Designing a small helical binder for an HNH nuclease domain

An arginine on one strand of the target sits among several acidic side chains of the starting binder, on a surface rich in positive charge. The target is an HNH nuclease domain-containing protein from Pseudomonadota, possibly just one domain of it, and the binder is a 67-residue miniprotein with four helices. All structures here are computed, and the effect of each edit is judged from predictions, with nothing measured.

Target sequence: MSDHFTIKDQSLLWYEEILESHLAEAEQKVDELLADTTVDDNGCKVTDTKGPRRVRFNGKSDRAYRFVLAVRSNYAPSTDELVRHRCHNRLCVNPEHLLFGSRLDNWLDEVDRKANGPGSHLL

Starting binder: QPPRPSRDELDLLADRIYDIIEGPDGGRLSPALFYFYHRLYWAYNELIQELYPDEDDEDALRRARAA

That arginine is the target's Arg63. The binder's first helix lies against it, the second approaches the target's Arg103 and Glu110, the third runs past Trp14 and Lys60, and the fourth reaches Lys29 and Arg53. Each trial edits the best design so far, called the parent, and its edits are carried forward only if it improves on that parent.

Trial 1 makes D11S and E22Q in the first helix, and predicted binding is reduced. In the parent, Asp11 forms a salt bridge with the target's Arg54, while Glu22 pairs with Arg63 and hydrogen bonds to Tyr65. Both replacements are polar but neutral, so lost charge pairing is a plausible cause. The variant cannot be placed reliably on the target, leaving its contacts unknown.

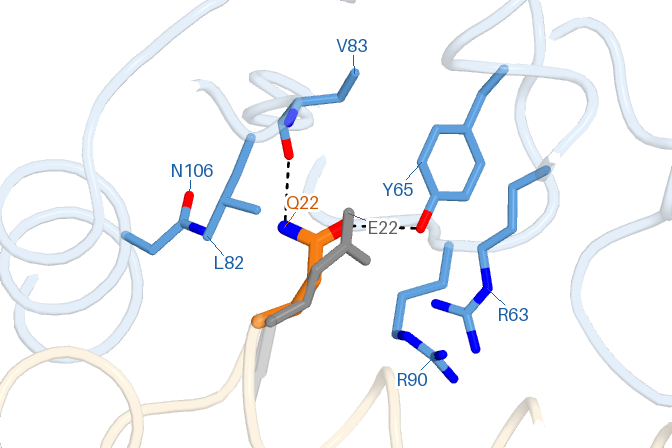
E22Q near the target's Arg63, Tyr65 and Arg90, with the old side chain gray, the new one orange and target residues blue. In every panel, a dashed line is a polar contact in that particular model; the discussion ignores those that don't recur across predictions.

Trial 2 combines D19E, L29Y and D57G, and reduces predicted binding. The parent's Asp19 bridges the target's Arg63 and Arg90, and its Leu29 backbone bonds to Arg103. Asp57, in the fourth helix, pairs with the target's Lys29 and bonds to the Arg56 backbone. Glycine removes that side chain and may loosen the helix, but with no dependable model of the complex, no one edit can be blamed.

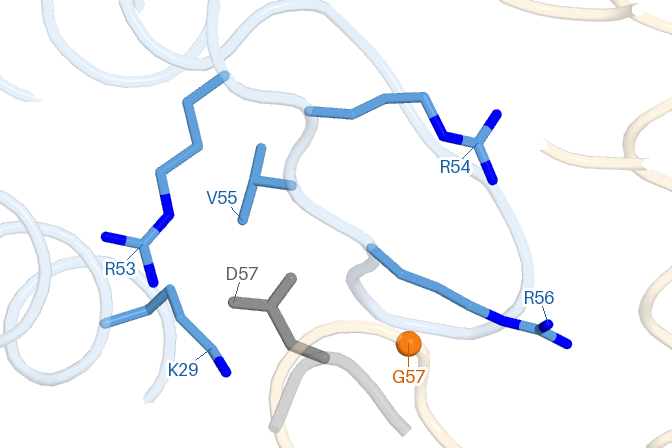
D57G beside the target's Lys29, Val55 and Arg56.

Trial 3 makes D57F alone, and predicted binding is reduced. Phenylalanine can supply neither the charge for the target's Lys29 nor a side-chain hydrogen bond to the Arg56 backbone. The variant's placement is uncertain, but this isolated edit suggests that the aspartate matters.

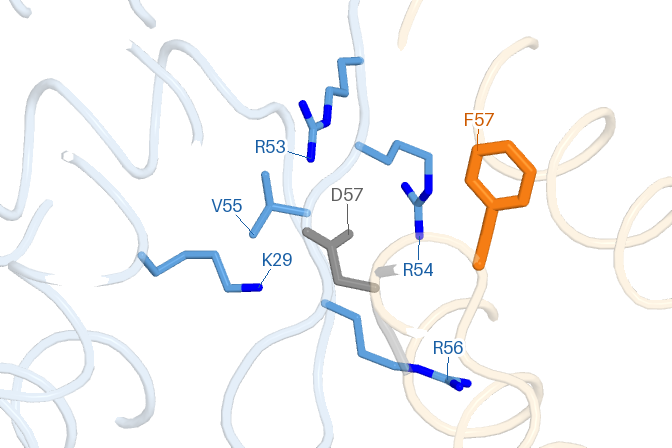
D57F, overlaid on the parent's pose, near the target's Lys29 and Arg56.

With P24A in trial 4, predicted binding is greatly reduced. Pro24, in the second helix, rests against the target's Glu110, and the alanine variant finds no convincing position. So modest a contact hardly explains the loss; the proline's rigid ring may help shape this short helix.

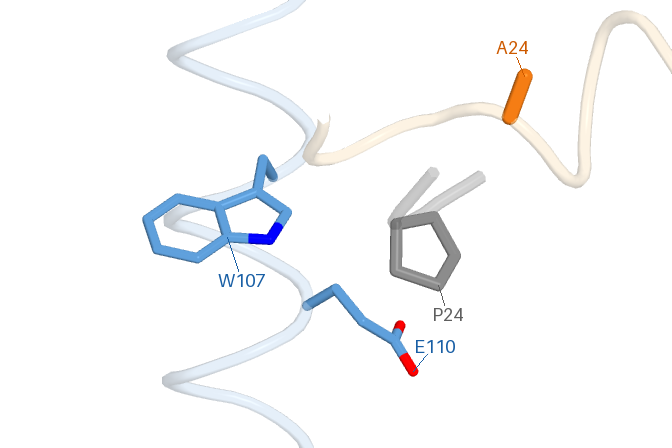
P24A, overlaid on the parent's pose, with the target's Trp107 and Glu110.

Trial 5 pairs R7E with H38Y, and predicted binding is reduced. Arg7 lies near the target's like-charged Arg56, so glutamate looks reasonable there. His38, in the third helix, nestles against the target's Thr79 and bonds to its backbone, a fit the larger tyrosine might spoil. No trustworthy pose emerges to test that idea.

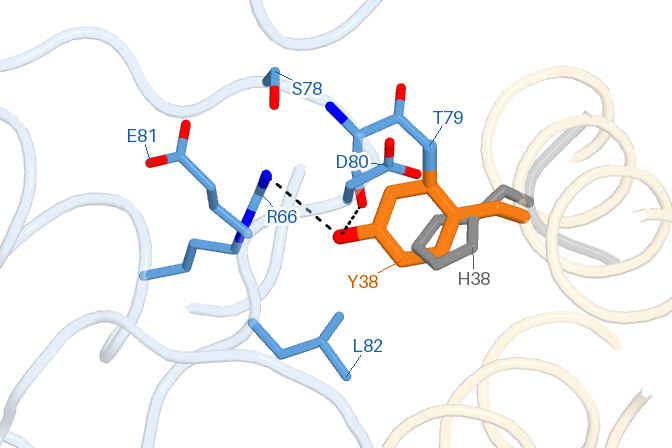
H38Y near the target's Thr79, Asp80 and Leu82.

A43T and R65N, in trial 6, leave predicted binding essentially unchanged. Position 43 makes no lasting contact either way. Asn65 gives up the arginine's salt bridges to the target's Asp36 and Asp48, which suggests these are dispensable, although contacts also shift elsewhere. The parent stays.

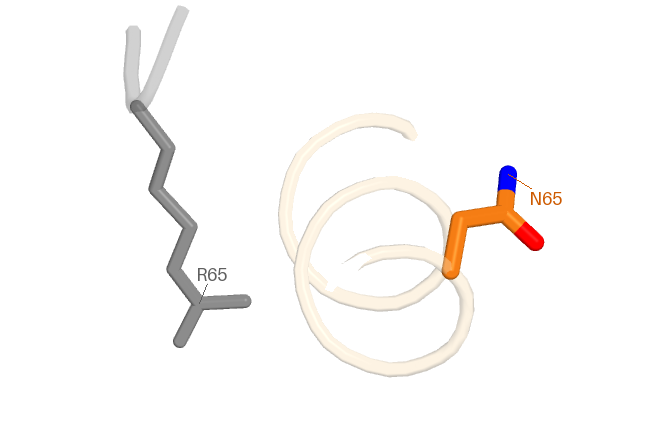
R65N, with the old binder overlaid on the new pose and no target residue near enough to draw.

Trial 7 brings D19K, F34L and D57V, and predicted binding is sharply reduced. Lysine puts a positive charge where Asp19 meets the target's Arg63 and Arg90. Leucine shrinks the side chain lying against Asp80 and Arg103, and valine removes the acid facing Lys29. Any of these could contribute, and the complex is too uncertain to tell them apart.

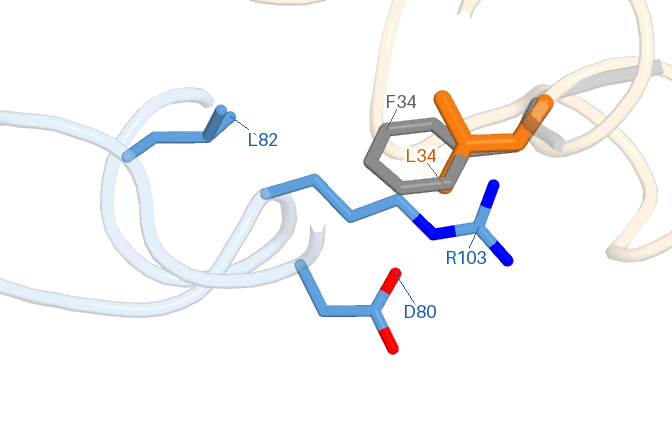
F34L, overlaid on the parent's pose, by the target's Asp80, Leu82 and Arg103.

Trial 8 makes Y18F, F34W and W42K, with reduced predicted binding. The parent's Tyr18 leans on the target's Arg63 and its Phe34 on Arg103, while Trp42 spreads across Gln10, Ser11, Trp14, Lys60 and Asp62. Trading that broad ring for a lysine near the target's Lys60 seems the harshest change, but it is not isolated and the variant's position is unresolved.

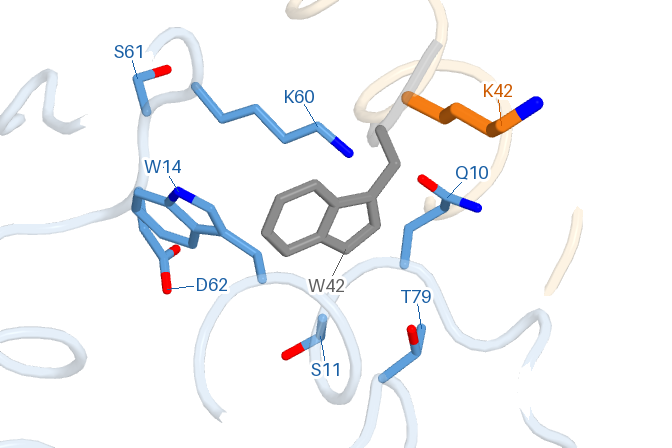
W42K among the target's Gln10, Ser11, Trp14, Lys60 and Asp62.

In trial 9, D15K and Y35M reduce predicted binding. Tyr35 has no persistent contact, whereas Asp15 forms a salt bridge with the target's Arg63. Reversing that charge probably turns attraction into repulsion, though there is no reliable pose to confirm it.

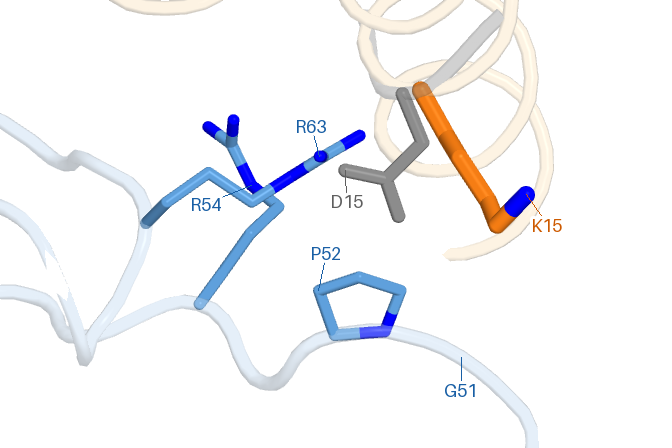
D15K, overlaid on the parent's pose, near the target's Arg54 and Arg63.

Trial 10 makes R7F and D56T, and predicted binding is improved. Phe7 removes a positive charge near the target's Arg56, but only grazes that residue, as does Thr56 in the binder's loop. Elsewhere, the binder's Asp15 gains a salt bridge to Arg54. Relief of repulsion may help, although R7E also removed that charge, alongside H38Y, without benefit. Both edits enter the parent.

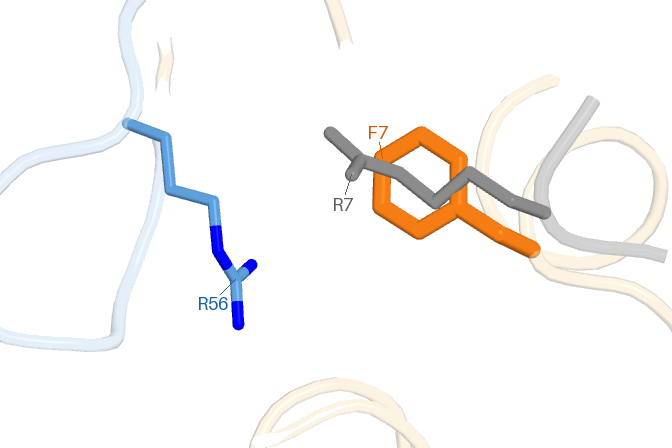
R7F beside the target's Arg56.

Predicted binding is improved in trial 11 by G26S and G27Y, in the second helix. Ser26 takes over the backbone hydrogen bond to the target's Arg103 from Gly27, while Tyr27 lies against Arg103, Leu104 and Trp107. An aromatic ring suits this patch, plausibly covering surface that glycine leaves bare. The pair is carried forward.

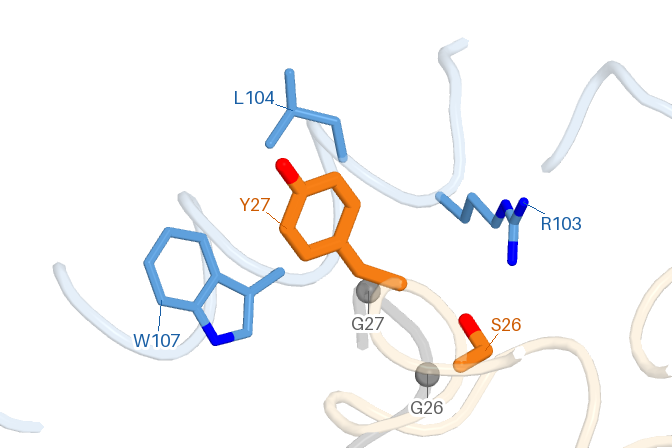
G27Y and G26S with the target's Arg103, Leu104 and Trp107.

Trial 12 makes E58D and L61F in the fourth helix, and predicted binding is reduced. The shorter acid switches its salt bridge from the target's Lys29 to Arg53. Phe61 extends the leucine's contact with Arg53 to Asp36 and Thr49, but the binder's Asp57 loses its bond to the Arg56 backbone. The added bulk may nudge the helix away from a better fit.

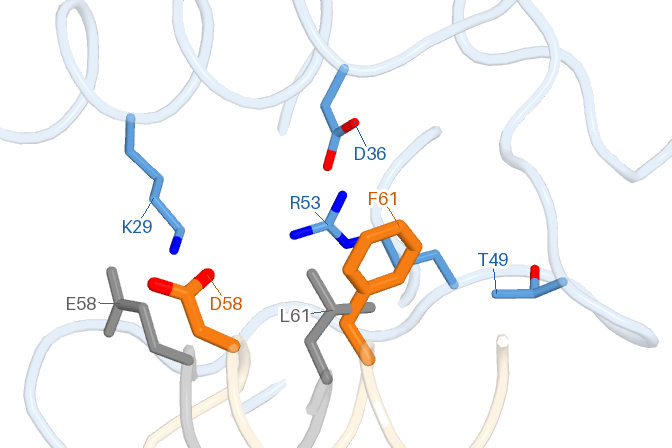
L61F and E58D near the target's Lys29, Asp36, Thr49 and Arg53.

After I48Q in trial 13, predicted binding is about the same. Ile48, in the third helix, only brushes the target's Arg56, whereas glutamine hydrogen bonds to Arg54 and Arg56. Meanwhile the binder's Asp11 and Asp15 lose bonds to Arg54, so the gains may simply replace existing interactions. The edit is not kept.

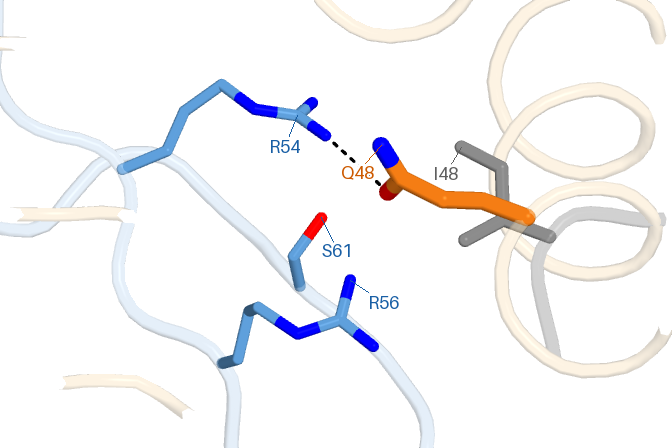
I48Q with the target's Arg54, Arg56 and Ser61.

Trial 14 tests E22M alone, and predicted binding is reduced. In this parent, Glu22 forms salt bridges with the target's Arg63 and Arg90 and hydrogen bonds to Tyr65. Methionine exchanges these for a nonpolar contact with Leu82. Together with trial 1, this suggests that the position needs its negative charge.

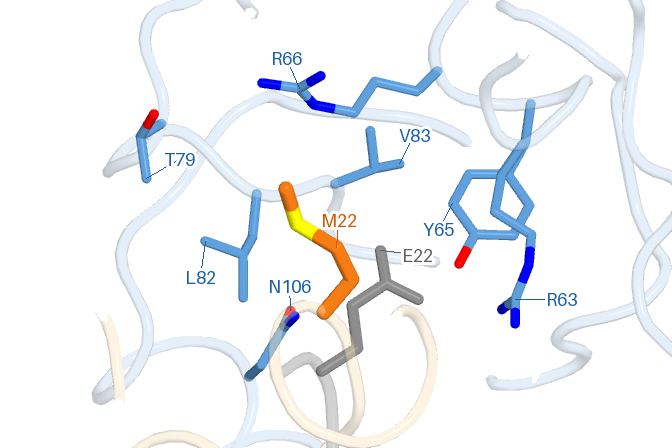
E22M near the target's Arg63, Tyr65 and Leu82.

Trial 15 combines Y18M, R28F and A64R, which improve predicted binding. Met18 stays against the target's Arg63 but drops the tyrosine's contacts with Asp62. Phe28 meets Trp107, which the arginine did not steadily touch, extending the aromatic patch beside Tyr27. Arg64 bonds to the target's backbone at Lys50 and Pro52, despite lying near the like-charged Arg54. All three are kept, with their individual contributions unknown.

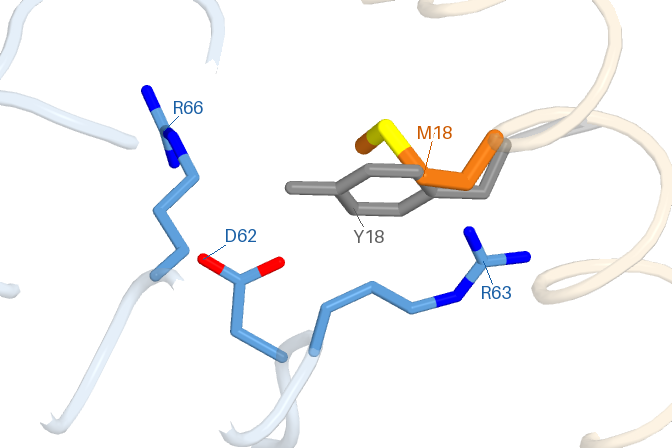
Y18M with the target's Asp62, Arg63 and Arg66.

With I48A in trial 16, predicted binding is improved. Alanine, like isoleucine, scarcely reaches the target's Arg56, so its own contacts do not explain the gain. The binder's Tyr52 and Glu55 gain contacts with Arg56, and Gln49 moves its hydrogen bond to Lys60, while Arg64 loses some contacts. A small side chain may give its neighbours room that isoleucine and glutamine do not. Ala48 joins the parent.

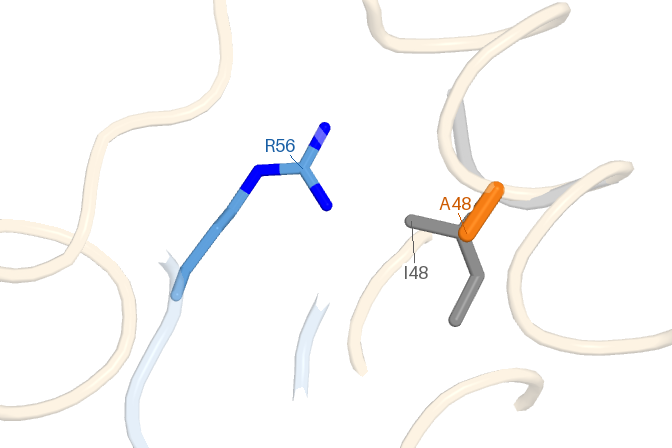
I48A beside the target's Arg56.

Trial 17 makes E46D and L51Y in the third helix, and predicted binding is effectively unchanged. Asp46 bonds to the target's Gln10 and pairs with Lys60, both of which the glutamate only skims, while position 51 stays out of steady contact. The binder's Gln49 loses its own bond to Lys60, perhaps cancelling the gain. Neither edit is kept.

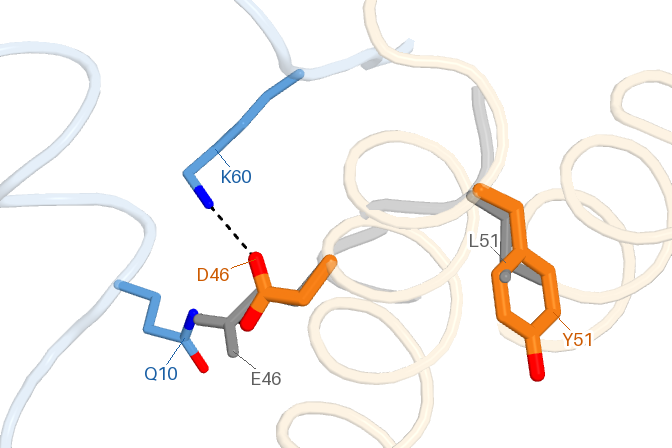
E46D and L51Y, shown with the target's Gln10 and Lys60.

The best design is therefore the one from trial 16, carrying R7F, Y18M, G26S, G27Y, R28F, I48A, D56T and A64R. Its predicted binding is greatly improved over the start, and its interface is modelled with confidence.

Final binder: QPPRPSFDELDLLADRIMDIIEGPDSYFLSPALFYFYHRLYWAYNELAQELYPDETDEDALRRRRAA

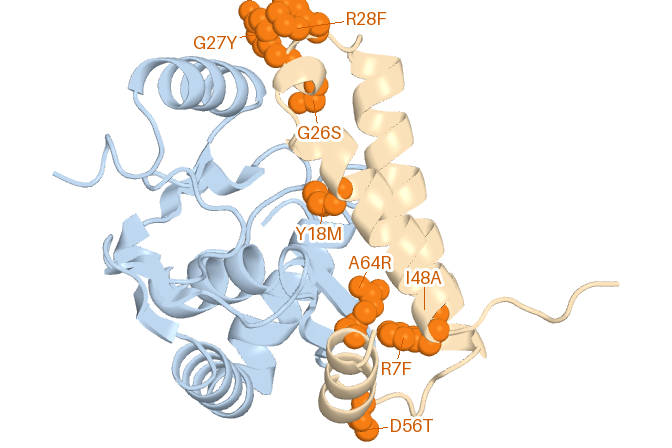
The final complex, with the target pale blue, the binder pale orange and side chains that differ from the start as orange spheres.

Against this target, the predictions favor acids at binder positions 11, 15, 19 and 22, facing the target's Arg54, Arg63 and Arg90, and an aspartate at 57 by Lys29 and the Arg56 backbone. They favor keeping Pro24, placing aromatic rings at 27 and 28 against the target's Trp107, and using a small side chain at 48. The binder's Phe34, His38 and Trp42 cover the target's Arg103, Thr79 and Trp14 respectively and seem worth preserving. Single edits support the choices at 22, 24, 48 and 57, while the rest are inferred from combined edits and modelled contacts.

The predictions disfavor neutralizing or reversing those acids, and more tentatively, positive charge at 7 or extra bulk at 61. They also give little reward to new polar contacts that come at the expense of existing ones.